# A Helical Minibinder on a Histidine Kinase/HSP90-like ATPase Domain Protein

The target is a histidine kinase/HSP90-like ATPase domain-containing protein from Bacillota.

Target sequence: MNREKFNFIVPAKAENLSMVRLTTSAIASKSNFSIEKIEDLKLCISEICNIIIKSESSEVFNIEYFLESEEIEVSIVGLEKPKQELEDIEMSKMILKALIEDVTFSKDHIKIRLIV

Starting minibinder: NRRIRDIVIRLLRRAIRLLEKSGADEAAKPIIEILKEAEKSDDLSVLLDPLEEFAKEFPNDERIQRYLEAILAMVKRSQ

Predicted structure:
Amino acid sequence: MNREKFNFIVPAKAENLSMVRLTTSAIASKSNFSIEKIEDLKLCISEICNIIIKSESSEVFNIEYFLESEEIEVSIVGLEKPKQELEDIEMSKMILKALIEDVTFSKDHIKIRLIV
Amino acid sequence: NRRIRDIVIRLLRRAIRLLEKSGADEAAKPIIEILKEAEKSDDLSVLLDPLEEFAKEFPNDERIQRYLEAILAMVKRSQ
């Protein structure tokens, strides 16, 4: 089984979004994804990070990447009950569904799967 | 802002590609004009009326409808 796991944790602040996007790009580039799909993944993860910041559901971006030859799975984990409920959260979920079809929203994590 | 505009542009391009793949190139022309306006304007609110007019024409395509709903929500929230 040729599966690689990467863990990435940084403070949940807007100033760290560029680092999250760069890390995501670097990991996804190890497989045969198109530039368009990598950009979709980066945007999707950025919107999840924006949800976390606005809802104050975590002090960190805690991101797990699982990379295979034809698939990447990204889980943003360690989410707690939102401390603030904002209308922008529902817009962000709508954006995620428009960008990547295989997105799962769970109580303590959000999971994205992208296939080549 | 720049992030929202980039997402709007990406979703508009997807809608155009879907229409072209289905052989509905003529129906894609209004979206192409909306894309041009999005690329040159910092005020996304100018897209609201054209987008709502287009939505009347293609209410039953689930993927296009999903894109239009996301775009409209982003444009309204950018105010």

Every structure and every outcome below is computed by a prediction model; nobody has measured binding for any of these designs.

## 1. Ala73Trp and Met74Leu

Two neighbours on the binder's helix 4 change together: Ala73Trp and Met74Leu. Predicted binding is essentially unchanged, so the starting design remains the baseline. Ala73 rests against the target's Met91, and Trp73 extends that contact to Asp88 and Ile95. Leu74 stays on Ile95, as Met74 did. The wider aromatic contact brings no predicted gain, and the contacts don't show why.

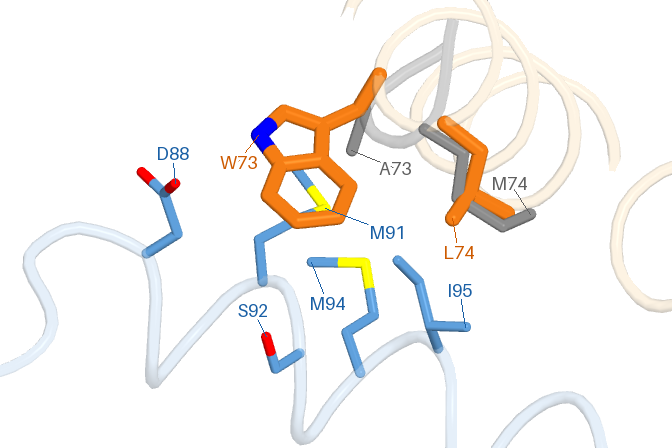
Ala73Trp and Met74Leu, with the old side chains in gray, the new ones in orange and the target's Asp88, Met91, Ser92, Met94 and Ile95 in blue. These views use one predicted model apiece and draw its polar contacts as dashes; the description keeps to bonds found in a majority of the models.

## 2. Arg10His

This variant makes a single swap, Arg10His, in the binder's helix 1. Predicted binding is much stronger, and His10 enters the baseline. Arg10 lies against the target's Glu39 and Leu43 and forms a salt bridge with Asp40. His10 keeps both neighbours but meets Asp40 through a hydrogen bond. Nearby, the binder's Arg14 and Arg17 now lie against Glu36, while Arg14 gives up hydrogen bonds to the backbone of Ala98 and Leu99. Such a mixed exchange does not account for so large an effect.

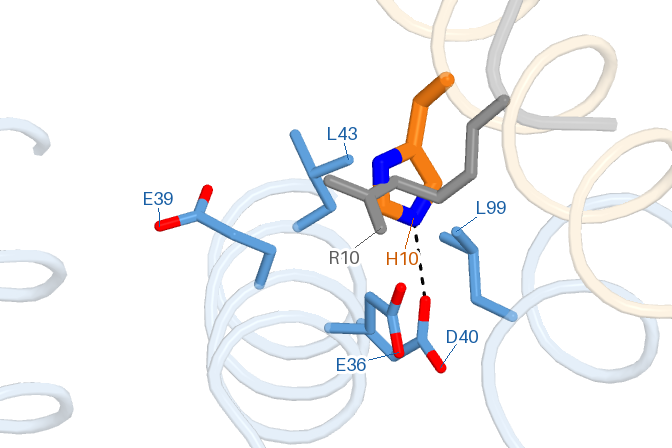
Arg10His beside the target's Glu36, Glu39, Asp40, Leu43 and Leu99.

## 3. Arg17His, Arg63Tyr, Glu69Ile and Ala70Trp

One swap falls in helix 1, Arg17His, and three in helix 4: Arg63Tyr, Glu69Ile and Ala70Trp. Together they are predicted to be very harmful, and the baseline stands. Before the change, Arg17 pairs with the target's Glu36, Ala70 sits on Met94, and Arg63 and Glu69 make only slight contact. The model finds no reliable placement for the variant, so there are no new contacts to compare. Bulky Trp70 may be too large for a spot that alanine fills, but the four swaps cannot be separated.

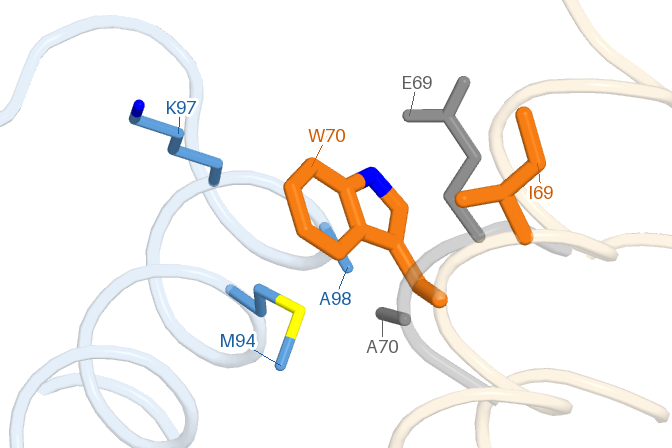
Ala70Trp and Glu69Ile near the target's Met94, Lys97 and Ala98.

## 4. Asp61Asn and Ala70Thr

Asp61Asn changes a binder loop, and Ala70Thr changes helix 4. Computed binding goes up, and both swaps are carried forward. Residue 61 touches nothing on the target in either form. Ala70 meets only Met94, whereas Thr70 also reaches Ile95 and Ala98. The modest extra bulk of threonine probably helps fill this nonpolar patch, even though some contacts from the binder's Arg14, Arg17 and Tyr67 are lost.

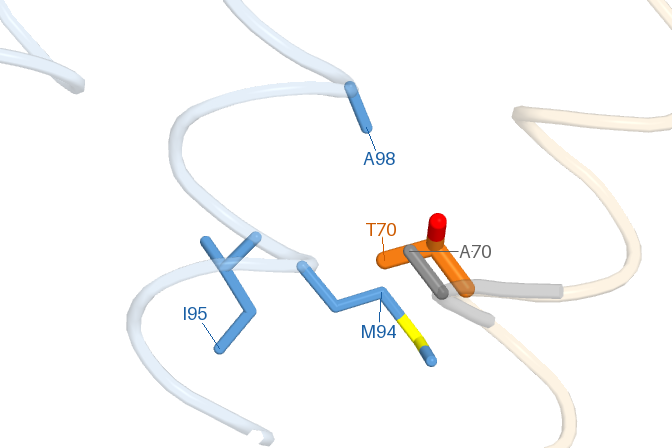
Ala70Thr against the target's Met94, Ile95 and Ala98.

## 5. Arg3Leu, Arg17Gln, Met74Ile and Arg77Met

Helix 1 takes Arg3Leu and Arg17Gln; helix 4 takes Met74Ile and Arg77Met. The set is predicted to destabilize the complex, and the baseline is kept. Arg3 loses its salt bridge with the target's Glu47, and Leu3 leans on Ser46 instead. Gln17 holds Glu36 by a hydrogen bond where Arg17 had a salt bridge. Met77 stays on Met91 but gives up Asp88, while Ile74 remains on Ile95. Shedding three positive charges at once likely suits this acidic surface poorly.

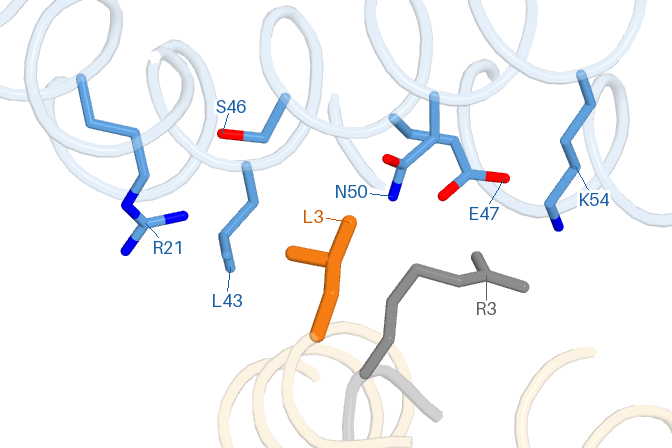
Arg3Leu, with the binder's position 3 shown near the target's Arg21, Leu43, Ser46, Glu47, Asn50 and Lys54.

## 6. Asp6Tyr and Tyr67Val

Here a tyrosine arrives in helix 1, Asp6Tyr, and another leaves helix 4, Tyr67Val. The pair is predicted to be helpful and joins the baseline. Asp6 has no steady partner, but Tyr6 lies on the target's Leu43. Residue 67 only grazes Ala98, before and after. Tyr6 plausibly contributes through the nonpolar surface of its ring, though the pair was not tested apart.

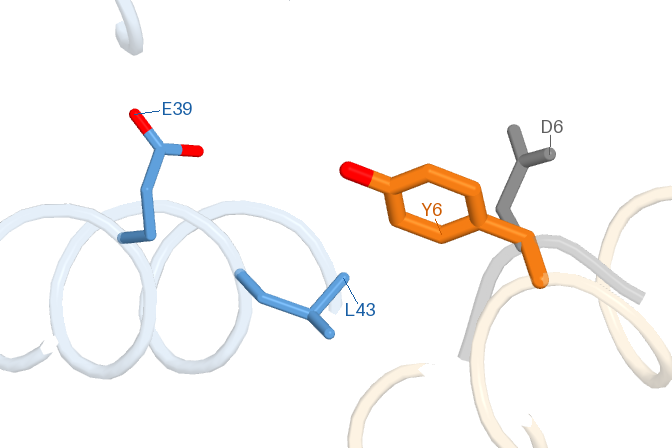
Asp6Tyr beside the target's Glu39 and Leu43.

## 7. Arg63Met and Ala73Pro

Both swaps lie in helix 4: Arg63Met and Ala73Pro. Predicted binding is much weaker, leaving the baseline as it was. Arg63 packs against the target's Glu101 and forms a salt bridge with it; Met63 finds no steady contact. Ala73 touches Met91 and Met94, and Pro73 keeps only Met94. Proline tends to disrupt helices, which may add to the loss of the charged pair.

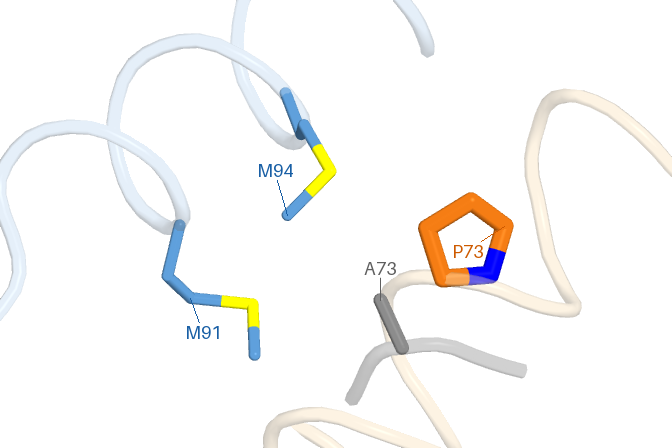
Ala73Pro near the target's Met91 and Met94.

## 8. His10Arg, Arg14Lys, Arg66Phe and Thr70Val

This variant combines His10Arg and Arg14Lys in helix 1 with Arg66Phe and Thr70Val in helix 4. Computed binding rises, and all four swaps enter the baseline. Arg10 forms salt bridges with the target's Glu36 and Asp40 and a hydrogen bond to the backbone of Glu36. Lys14 trades Arg14's salt bridge with Asp40 for one with Glu101, and bonds to the backbone of Leu99. Phe66 covers Met94, Lys97 and Ala98, where Arg66 met only Lys97. Val70 keeps all of Thr70's contacts. Phe66's larger nonpolar surface may help, but the gain belongs to the group. It also shows arginine returning to position 10 without an overall penalty in this new setting.

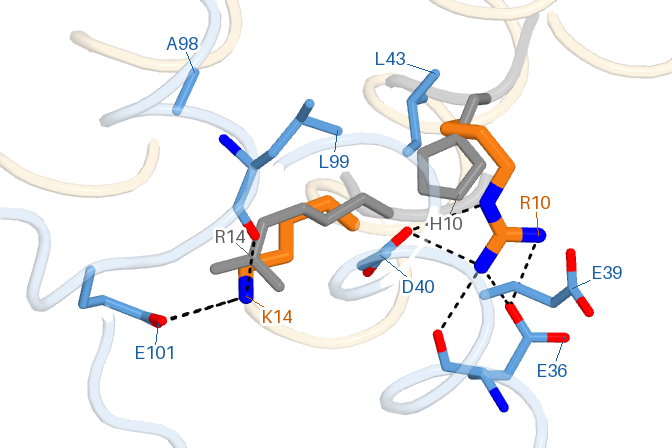
His10Arg and Arg14Lys among the target's Glu36, Glu39, Asp40, Leu43, Ala98, Leu99 and Glu101.

## 9. Arg10His, Arg63His, Phe66Thr and Arg77Ser

Helix 1 receives Arg10His, and helix 4 receives Arg63His, Phe66Thr and Arg77Ser. Predicted binding is weaker, so the baseline holds. His10 has a hydrogen bond to the target's Asp40 but no salt bridges. His63 still touches Glu101 without pairing with it, Thr66 loses all steady contact, and Ser77 only brushes Met91. The likeliest common thread is lost charge pairing and lost nonpolar cover.

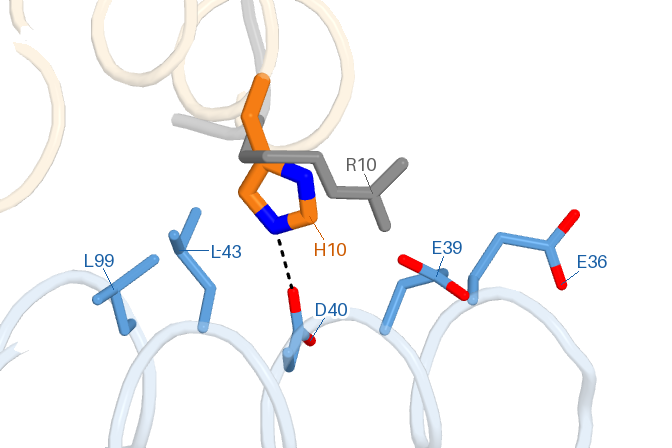
Arg10His beside the target's Glu36, Glu39, Asp40, Leu43 and Leu99.

## 10. Ile7Arg and Lys14Glu

Two helix 1 positions change character: Ile7Arg and Lys14Glu. The variant is predicted to destabilize the complex severely, and the baseline is retained. Ile7 packs on the target's Leu43 and Glu47, while Lys14 pairs with Glu101 and bonds to the backbone of Leu99. The variant has no dependable modelled pose. An acidic Glu14 would be expected to repel Glu101, but either swap could be responsible.

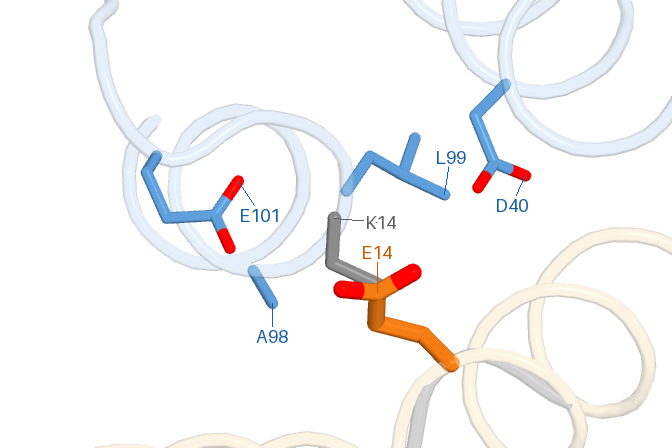
Lys14Glu laid onto the earlier design's pose, with the target's Asp40, Ala98, Leu99 and Glu101.

## 11. Phe66Gln and Val67Leu

Adjacent residues in helix 4 are exchanged: Phe66Gln and Val67Leu. Computed binding goes down, and the baseline does not move. Phe66 covers the target's Met94, Lys97 and Ala98; Gln66 merely skims the last two. Leu67 rests on Ala98 just as Val67 does. Polar Gln66 probably covers this patch less well, and the binder's Arg10 and Arg13 also lose their salt bridges with Glu36.

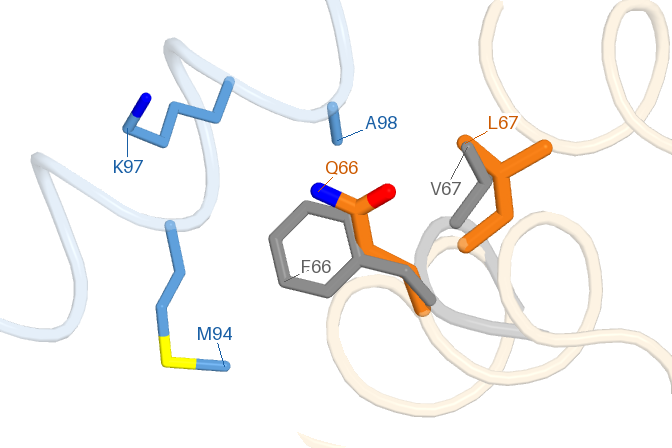
Phe66Gln and Val67Leu near the target's Met94, Lys97 and Ala98.

## 12. Ile7Val, Lys14Ala, Arg63Met and Val70Ala

Ile7Val and Lys14Ala alter helix 1, while Arg63Met and Val70Ala alter helix 4. Predicted binding is far weaker, and the baseline survives intact. In that baseline, Ile7 packs on the target's Leu43 and Glu47, Lys14 and Arg63 both pair with Glu101, and Val70 covers Met94, Ile95 and Ala98. No trustworthy pose emerges for the variant. Removing both partners of Glu101 may matter most, though the four swaps cannot be ranked.

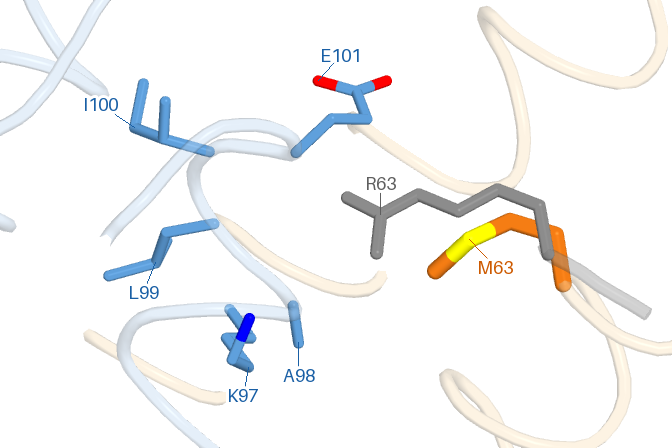
Arg63Met laid onto the earlier design's pose, with the target's Lys97, Ala98, Leu99, Ile100 and Glu101.

## 13. Arg3His and Arg77Gln

One arginine changes near the start of helix 1, Arg3His, and one in helix 4, Arg77Gln. The pair is predicted to be nearly neutral, and the baseline is unchanged. His3 still packs on the target's Glu47, with a hydrogen bond replacing Arg3's salt bridge. Gln77 just grazes Met91, where Arg77 packs. Keeping a polar link to Glu47 may be enough at position 3.

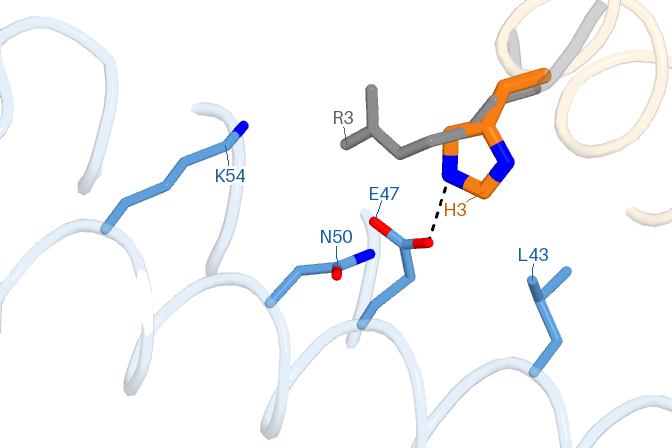
Arg3His near the target's Leu43, Glu47, Asn50 and Lys54.

## 14. Arg17Asp and Met74Ile

Arg17Asp reverses a charge in helix 1, and Met74Ile reshapes a nonpolar residue in helix 4. The two are predicted to be harmless together, though not an improvement, and the baseline stays. Arg17 forms salt bridges with the target's Glu36 and Asp40; Asp17 touches nothing steadily. Ile74 keeps Ile95 but drops Met91. From these losses alone, a drop in predicted binding would be no surprise. The binder's Lys14, now paired with Asp40 instead of Glu101, may partly compensate.

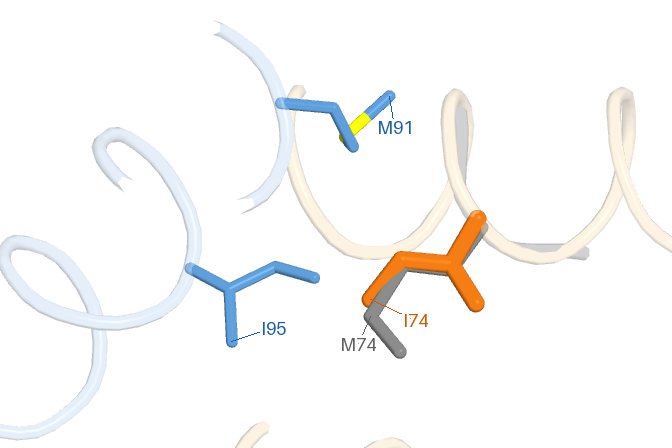
Met74Ile beside the target's Met91 and Ile95.

## 15. Ile7Arg and Arg10Glu

Both swaps are in helix 1: Ile7Arg and Arg10Glu. Predicted binding drops sharply, so the baseline remains. Arg7 gains a salt bridge with the target's Glu47 but no longer packs on Leu43. Glu10 still lies on Leu43 yet loses its salt bridges with Glu36 and Asp40. Placing a negative charge at position 10, facing acidic residues, is a plausible cause, and Arg7's new pairing does not offset the damage.

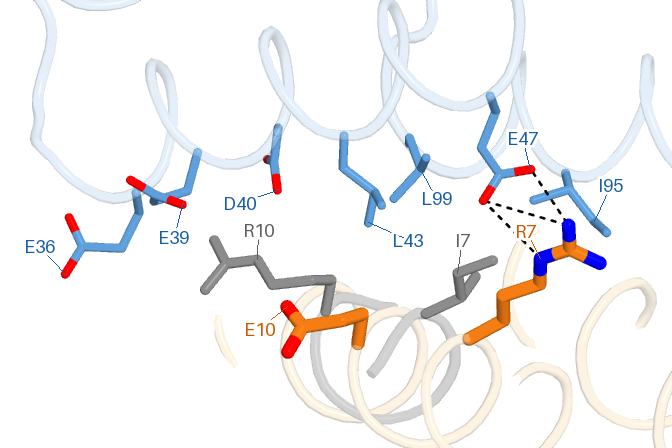
Arg10Glu and Ile7Arg among the target's Glu36, Glu39, Asp40, Leu43, Glu47, Ile95 and Leu99.

## 16. Arg3Tyr, Leu12Ile, Arg17Glu and Phe58Tyr

Helix 1 takes Arg3Tyr, Leu12Ile and Arg17Glu, and a loop takes Phe58Tyr. The group is predicted to be harmful, and the baseline is preserved. Tyr3 packs on the target's Leu43 and Glu47 and hydrogen-bonds to Glu47, but has no salt bridge. Glu17 loses its contacts with Glu36 and Asp40. Residues 12 and 58 touch nothing in either form. Lost positive charge may contribute, yet Asp17 is tolerated in variant 14, so position 17 alone is not a secure explanation.

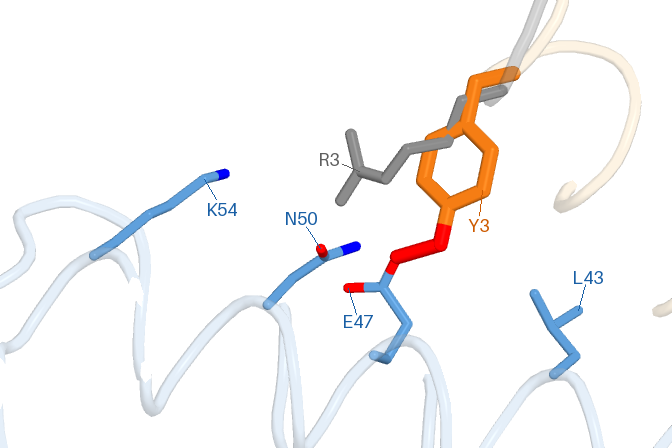
Arg3Tyr near the target's Leu43, Glu47, Asn50 and Lys54.

## 17. Lys14Tyr and Arg77Tyr

Tyrosine replaces a basic residue in each of two helices: Lys14Tyr in helix 1 and Arg77Tyr in helix 4. Computed binding falls, and the baseline is kept. Tyr14 only skirts the target's Ala98 and Glu101, losing the salt bridge and the hydrogen bond to the backbone of Leu99. Tyr77 leaves Met91 entirely. Neutral Tyr14 cannot replace lysine's charge pairing, a likely part of the loss.

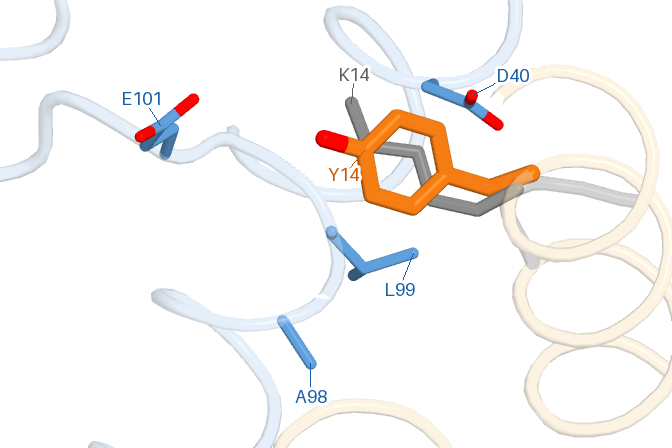
Lys14Tyr near the target's Asp40, Ala98, Leu99 and Glu101.

## The final design

The best design is the baseline established by variant 8, with much stronger predicted binding than the starting design.

Final minibinder: NRRIRYIVIRLLRKAIRLLEKSGADEAAKPIIEILKEAEKSDDLSVLLDPLEEFAKEFPNNERIQFVLEVILAMVKRSQ

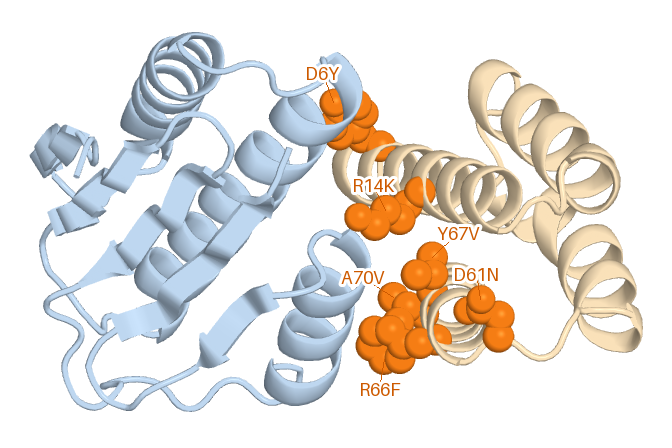
The whole final complex, with the target in pale blue, the binder in pale orange and the side chains that differ from the start as orange spheres.

## What this target wants from a binder

The predictions favor two binder helices with different jobs. Helix 1 faces an acidic stretch of the target, Glu36, Glu39, Asp40 and Glu47, and does best with basic or polar partners. At position 10, histidine and arginine each appear in improved designs, depending on the surroundings; glutamate appears only in a much weaker one. Position 14 favors lysine, which can pair with Glu101, over glutamate, alanine or tyrosine. Position 3 seems to accept histidine as well as arginine, and position 17 is more forgiving than its salt bridges suggest.

Nonpolar side chains fill the space between these charges. Ile7 is best left alone, since every variant that changes it is predicted to fare much worse, and Tyr6 is a promising addition over Leu43. On helix 4, position 70 favors a mid-sized side chain, threonine or valine, over alanine or tryptophan. Phenylalanine at 66 looks better than threonine or glutamine. Position 63 favors arginine, near Glu101. Positions 74 and 77 tolerate some change.

The things to avoid are acidic residues at positions 10 and 14, proline within helix 4, and the removal of several basic residues at once. Most of these lessons come from swaps made together. Only Arg10His was tested alone, so the rest are leads to be separated one swap at a time.